# Mutational analysis of a minibinder against a DUF3768 protein

The target was a DUF3768 domain-containing protein from Alphaproteobacteria. Its binding site was a largely hydrophobic surface of β-strands, bordered by helices and loops. All structures and effects on binding described here came from computation rather than measurement, and they may be mistaken.

Target sequence: MLTTVPDVDRTRALNDILRRSLSGGLLMLTAGVIALGRERQQTILDAIAVYDDFTPDNDPRGEHDFGALEVAGERVFFKIDYYDRAMTGHSPDPADSSITTRMLTVMLAGEY

Starting binder, an 83-residue helical minibinder: KKLTAEELMEKVEKKFAASVEALMDLGYYDLTEEDLEEIFREVYEKFKEEMESFEDKSDEEREELLERIFFFILQKILERKKQ

Helix 1 of the binder and the loop after it met the target strand around L27–L29 and the helical residues I34, R38, Q42 and L45. Helix 3 lay against target L26, Y83, M87 and M103. Each mutant was compared with its parent, the best design up to that point, which at first was the starting binder.

## The helix 1 face, its loop and the end of helix 3

The mutation L26A shortened a leucine in binder helix 1 that rested against target R38. Predicted affinity was much lower, and the mutant could not be placed reliably on the target. Leucine can cover the hydrocarbon stem of an arginine, and the methyl group of alanine was probably too short to do so.

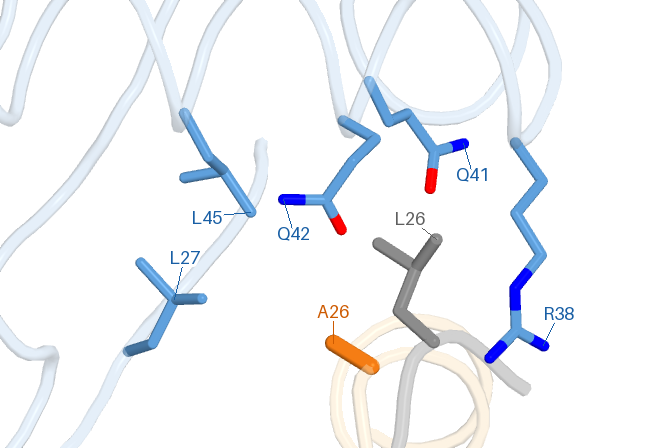
Binder mutation L26A, with the old side chain in gray, the new one in orange and target L27, R38, Q41, Q42 and L45 in blue. Each close-up shows one of several predicted models, with close polar atoms joined by dashes; a bond that most other predictions lack is treated as absent in the text.

In helix 3, binder L78 contacted target L26 and M87, and L78I exchanged it for its β-branched isomer. Predicted affinity was essentially unchanged, so the parent was retained. Isoleucine still met target L26 but no longer reached M87, which suggested that touching M87 from this position mattered little.

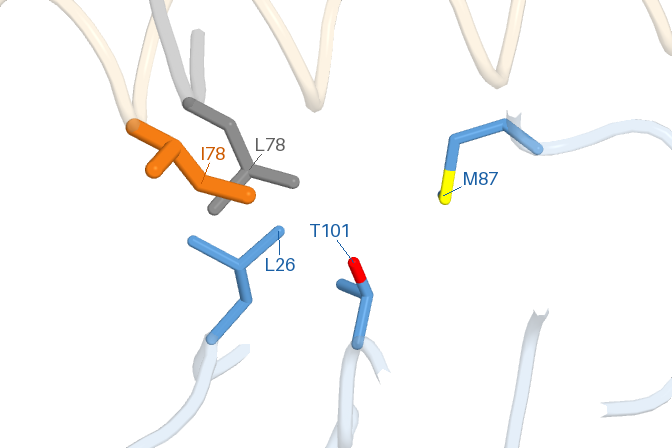
Binder mutation L78I beside target L26, M87 and T101.

L23Y placed a tyrosine in helix 1, where the binder's leucine lay against target L27 and L29. This mutant had a much lower predicted affinity. No dependable binding mode emerged, possibly because a rigid ring with a polar hydroxyl did not fit against these aliphatic strand residues.

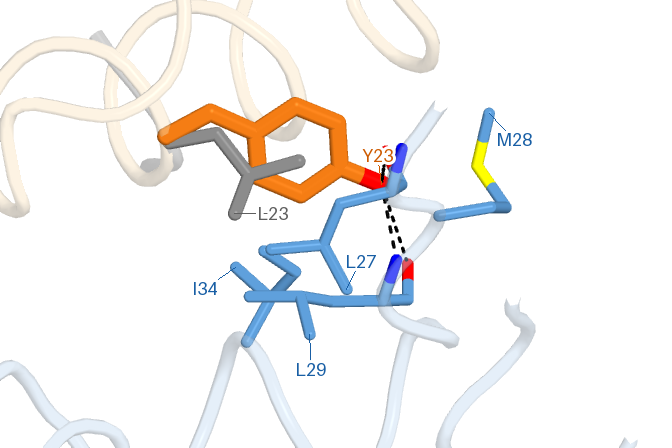
Binder mutation L23Y with target L27, M28, L29 and I34.

Binder Y28, in the loop after helix 1, touched target L22 and L45 and hydrogen-bonded to Q42. With Y28D, predicted affinity was far lower, and the binder's position became uncertain. Aspartate removed the aromatic surface and would have brought a charge toward the target's leucines, either of which could have been costly.

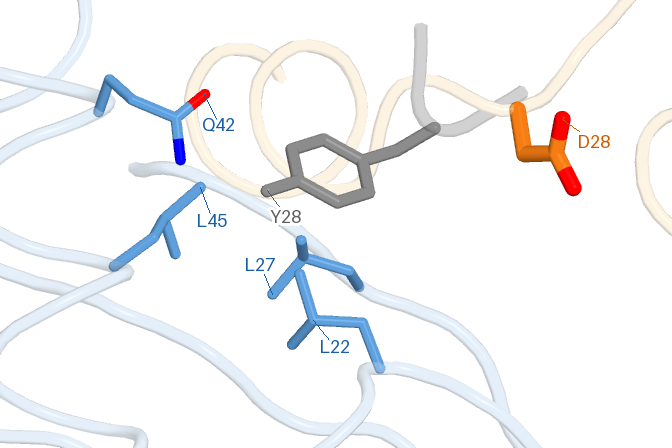
Binder mutant Y28D laid onto the parent's pose, with target L22, L27, Q42 and L45.

A18G removed the methyl group through which binder A18, in helix 1, met target I34. Predicted affinity stayed about level, and the mutation was not kept. Glycine only grazed I34, so this small contact appeared dispensable.

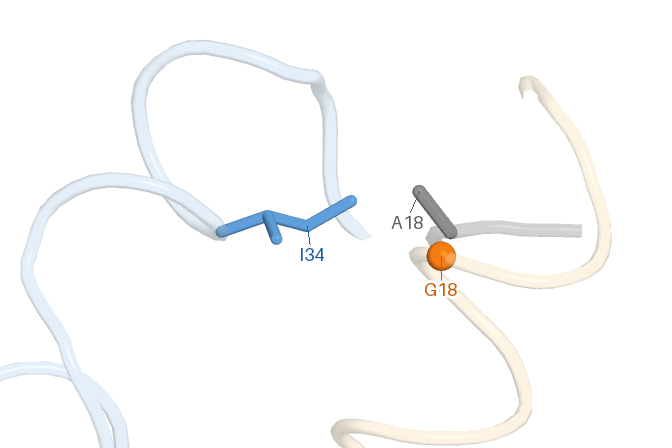
Binder mutation A18G next to target I34.

Binder D25, in helix 1, hydrogen-bonded through its backbone to target R38, and D25E lengthened its side chain while preserving the charge. There was no appreciable change in predicted affinity, and aspartate was retained. Glutamate made the same hydrogen bond, as expected for a main-chain interaction.

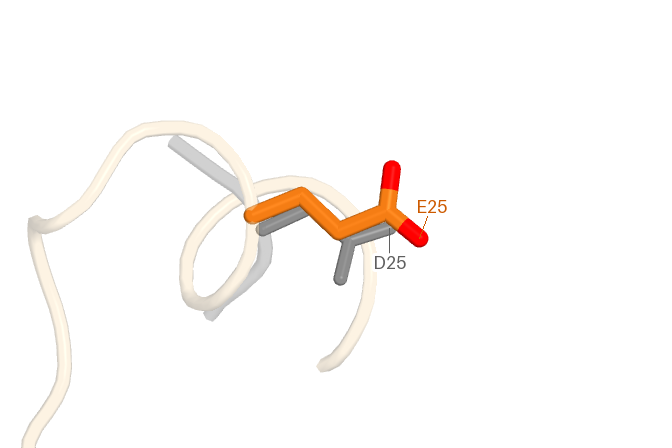
Binder mutation D25E, with no target residue near enough to be drawn.

L23F introduced phenylalanine in place of the binder leucine that contacted target L27 and L29. Predicted affinity was lower than the parent's, and the complex could not be modelled with confidence. Since both aromatic substitutions fared poorly, ring size or shape was the likely problem, with the hydroxyl perhaps accounting for the greater cost of tyrosine.

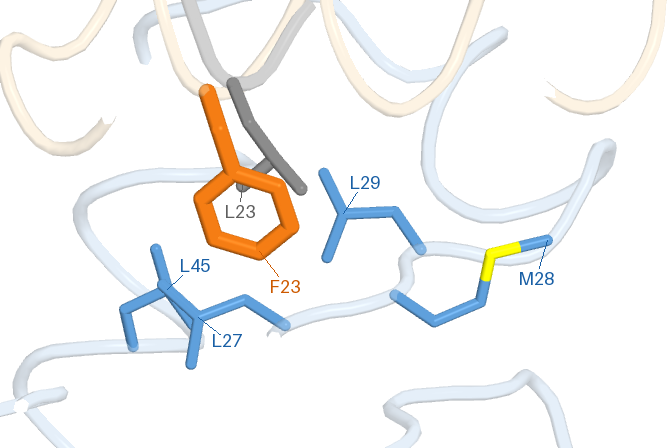
Binder mutation L23F with target L27, M28, L29 and L45.

## The helix 3 face and the C-terminal loop

Binder I77 in helix 3 made only glancing contact with target L26, and I77N replaced it with a polar amide. Predicted affinity was comparable to the parent's, and the mutant was set aside. Asparagine had no persistent contact with the target, and the binder shifted. Binder A22 now met target I34, binder Y28 met target L27, and binder F70 met target M28. Meanwhile, binder L26 left target R38, and hydrogen bonds were lost from binder S19 to the target L29 backbone and from binder Y28 to target Q42. These gains and losses may have roughly cancelled.

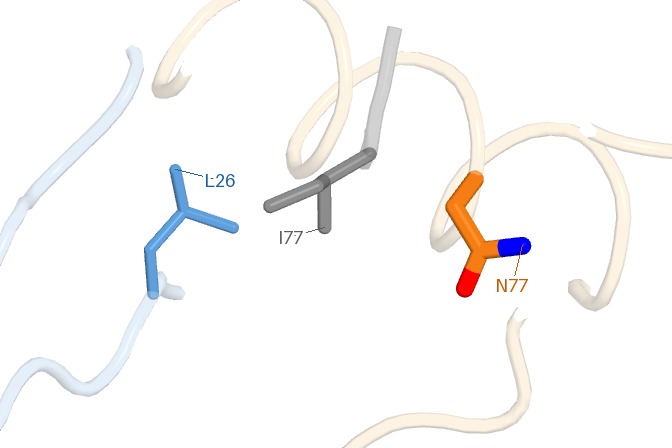
Binder mutation I77N near target L26.

Q75K put a lysine in helix 3, where the binder's glutamine lay against target M87. Predicted affinity was higher, and this mutant became the parent. Lysine preserved the M87 contact, while binder Y28 and Y29 both gained packing against target L27. The lysine's long hydrocarbon stem may have suited methionine, although the benefit could also have come from the closer fit of the loop.

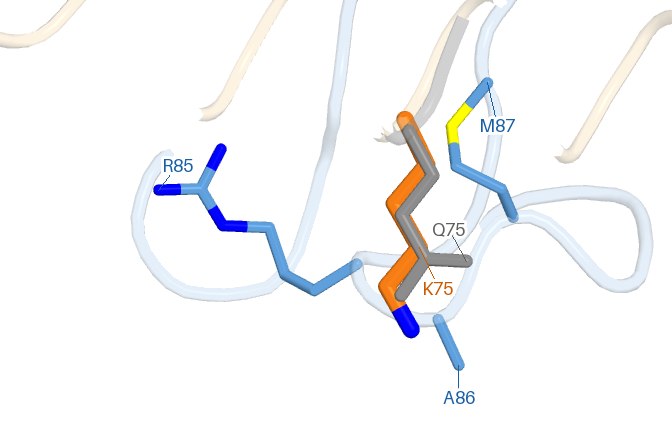
Binder mutation Q75K beside target R85, A86 and M87.

One helical turn away, binder F71 contacted target Y83 and M87. F71L, made on the parent carrying K75, gave a higher predicted affinity and was carried forward. Leucine kept those contacts and also reached target T88. A smaller, nonplanar side chain plausibly settled against this target loop more easily than the ring had.

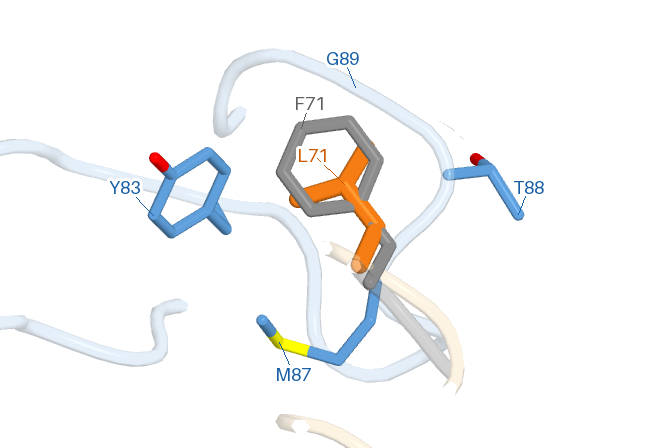
Binder mutation F71L with target Y83, M87, T88 and G89.

In this parent, K81 in the binder's C-terminal loop hydrogen-bonded to the backbone of target G25. The K81P mutant had a far lower predicted affinity and was discarded. Proline made no lasting contact with the target. Elsewhere, binder D25 lost a salt bridge that it had by then formed with target R38, and binder Y29 lost its packing against target L27. Proline cannot donate a hydrogen bond and restricts the backbone, so it may have both released this end of the binder and disturbed the seating of the rest.

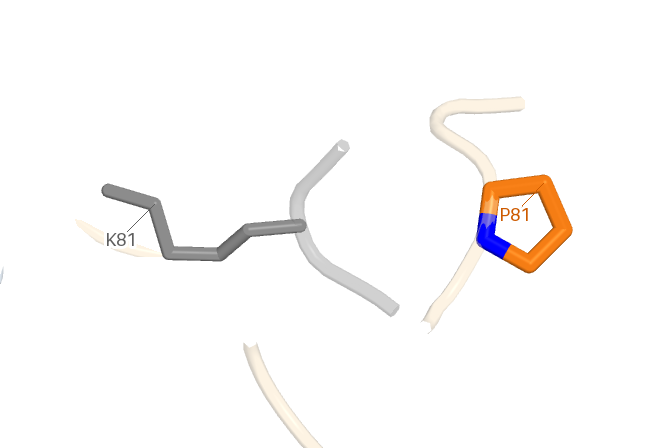
Binder mutation K81P, with the parent laid onto the mutant's pose and no target residue close enough to be drawn.

## The end of helix 1 and the adjoining loop

Y29W enlarged a binder loop tyrosine that lay against target L27 and hydrogen-bonded to its backbone. Predicted affinity was much lower. Tryptophan contacted target M28 instead of L27, binder A22 came against target I34, and the salt bridge from binder D25 to target R38 disappeared. The bulkier indole probably could not reproduce the geometry with which tyrosine engaged the strand.

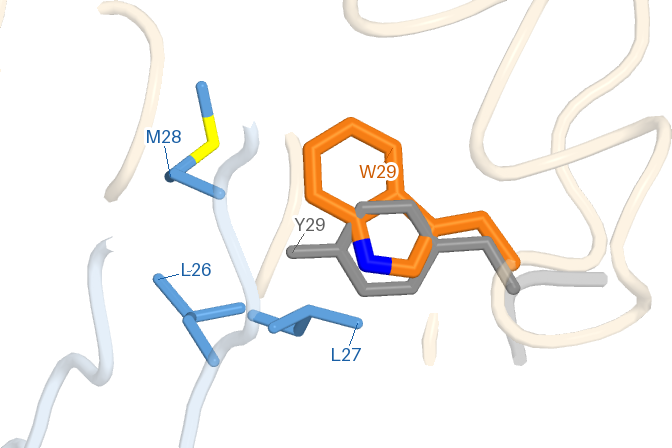
Binder mutation Y29W against target L26, L27 and M28.

D25N neutralized the binder aspartate that held target R38 through both a backbone hydrogen bond and a salt bridge. The result was a lower predicted affinity. The backbone bond survived, but the salt bridge did not. Because asparagine is nearly the same size as aspartate, and glutamate had been tolerated in an earlier parent, loss of negative charge was the likeliest cause.

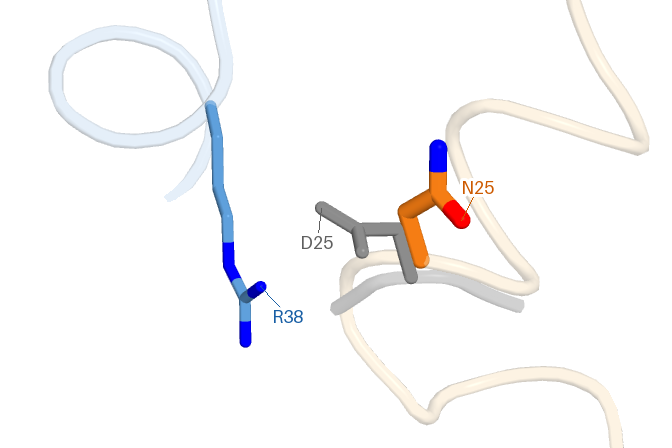
Binder mutation D25N beside target R38.

The same aspartate, still paired with target R38 in the parent, was replaced by a large aromatic residue in D25W. Predicted affinity was far lower than the parent's. Tryptophan leaned against R38 but formed neither the salt bridge nor the backbone hydrogen bond, and binder Y29 lost its packing against target L27. Added bulk seemed to compound the loss of charge.

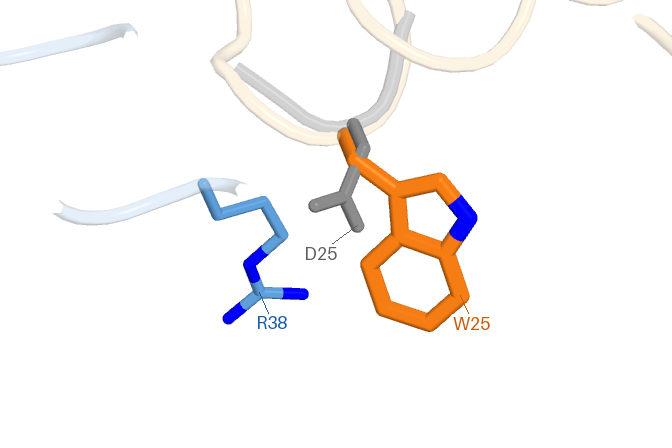
Binder mutation D25W beside target R38.

## Helix 2 and the target-facing helices

Binder M51 lay in helix 2 and had no sustained contact with the target. With M51L, predicted affinity was higher, and the mutation joined Q75K and F71L in the parent. Leucine did not engage the target either, but binder K15 gained contact with target M28, and binder K81 with target L26. The local contacts did not explain the result, although a subtle change in how the binder's helices fitted together was one possibility.

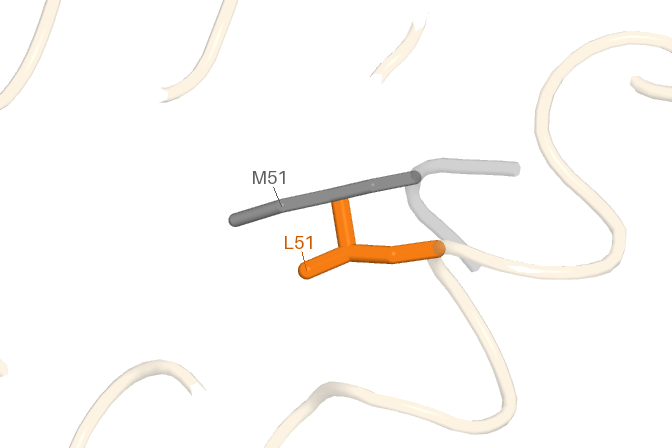
Binder mutation M51L, with no target residue within drawing range.

L78K introduced a lysine in helix 3, where the binder's leucine by now touched only target L26. This mutant showed a higher predicted affinity and became the parent. Lysine maintained the L26 contact, lay against target T101, and hydrogen-bonded to T101 and to the backbone of target R85. Its stem apparently did the work of leucine while its amino group reached polar partners, something the isoleucine tested earlier could not offer.

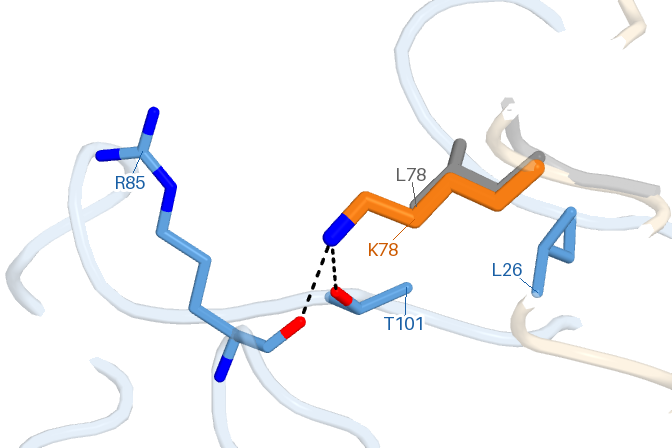
Binder mutation L78K with target L26, R85 and T101.

Binder L26 in helix 1 now rested against target Q41 and Q42 as well as R38, and L26S replaced it with a small polar residue. Predicted affinity was much lower, and the parent was kept. As with alanine, no reliable arrangement of the complex was found. Both results pointed to a need for nonpolar bulk against this target helix, which a hydroxyl did not supply.

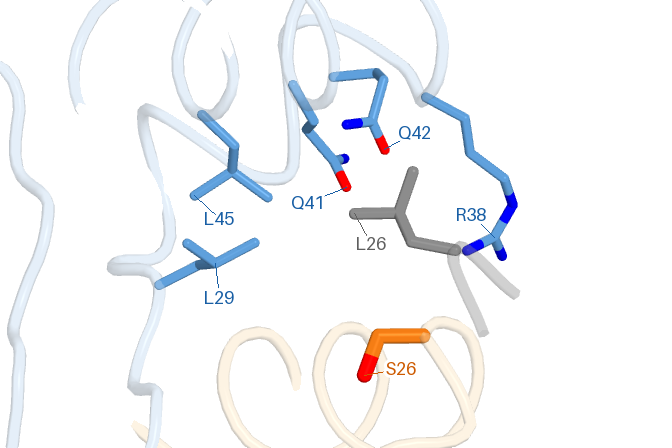
Binder mutation L26S with target L29, R38, Q41, Q42 and L45.

## The interface as a whole

The best design carried M51L, F71L, Q75K and L78K. Its predicted affinity was much higher than that of the starting binder, and its interface was modelled with confidence.

Final binder sequence: KKLTAEELMEKVEKKFAASVEALMDLGYYDLTEEDLEEIFREVYEKFKEELESFEDKSDEEREELLERIFLFILKKIKERKKQ

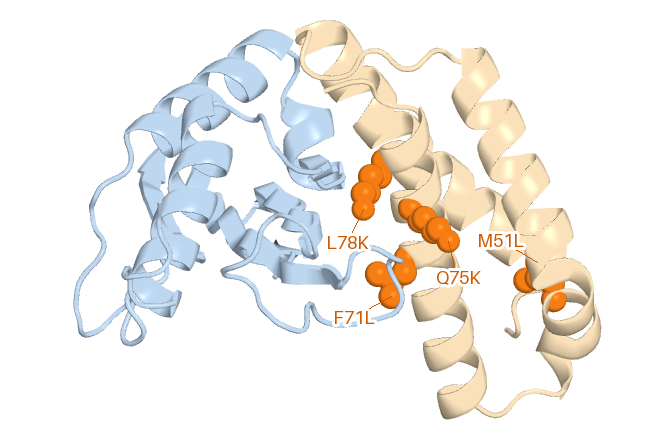
The final complex, with the target in pale blue, the binder in pale orange and the side chains that differ from the start as orange spheres.

Along helix 1 and its loop, the predictions favored retaining the original side chains. Binder position 23 called for leucine against target L27 and L29, and position 26 for leucine against target R38, Q41 and Q42. Tyrosines at binder positions 28 and 29 combined hydrophobic contact with hydrogen bonds to target Q42 and the L27 backbone, respectively. An acidic residue was preferred at binder position 25, near target R38, although only the backbone hydrogen bond appeared in the final model. Binder K15, F16, S19, F70 and L74 also lined the interface but were never mutated, so their preferences remained unknown.

Along helix 3, the predictions favored leucine over phenylalanine at binder position 71, facing target Y83, M87 and T88. They favored lysine at binder position 75, against target M87, and at position 78, where it could both cover target L26 and hydrogen-bond to T101 and the R85 backbone. Away from the interface, leucine was preferred to methionine at binder position 51, while positions 18 and 77 tolerated the substitutions tried. The binder changes to avoid, according to the predictions, were aromatic rings at 23, neutral or bulky aromatic residues at 25, small residues at 26, aspartate at 28, tryptophan at 29, and proline at 81, where lysine reached the backbone of target G25.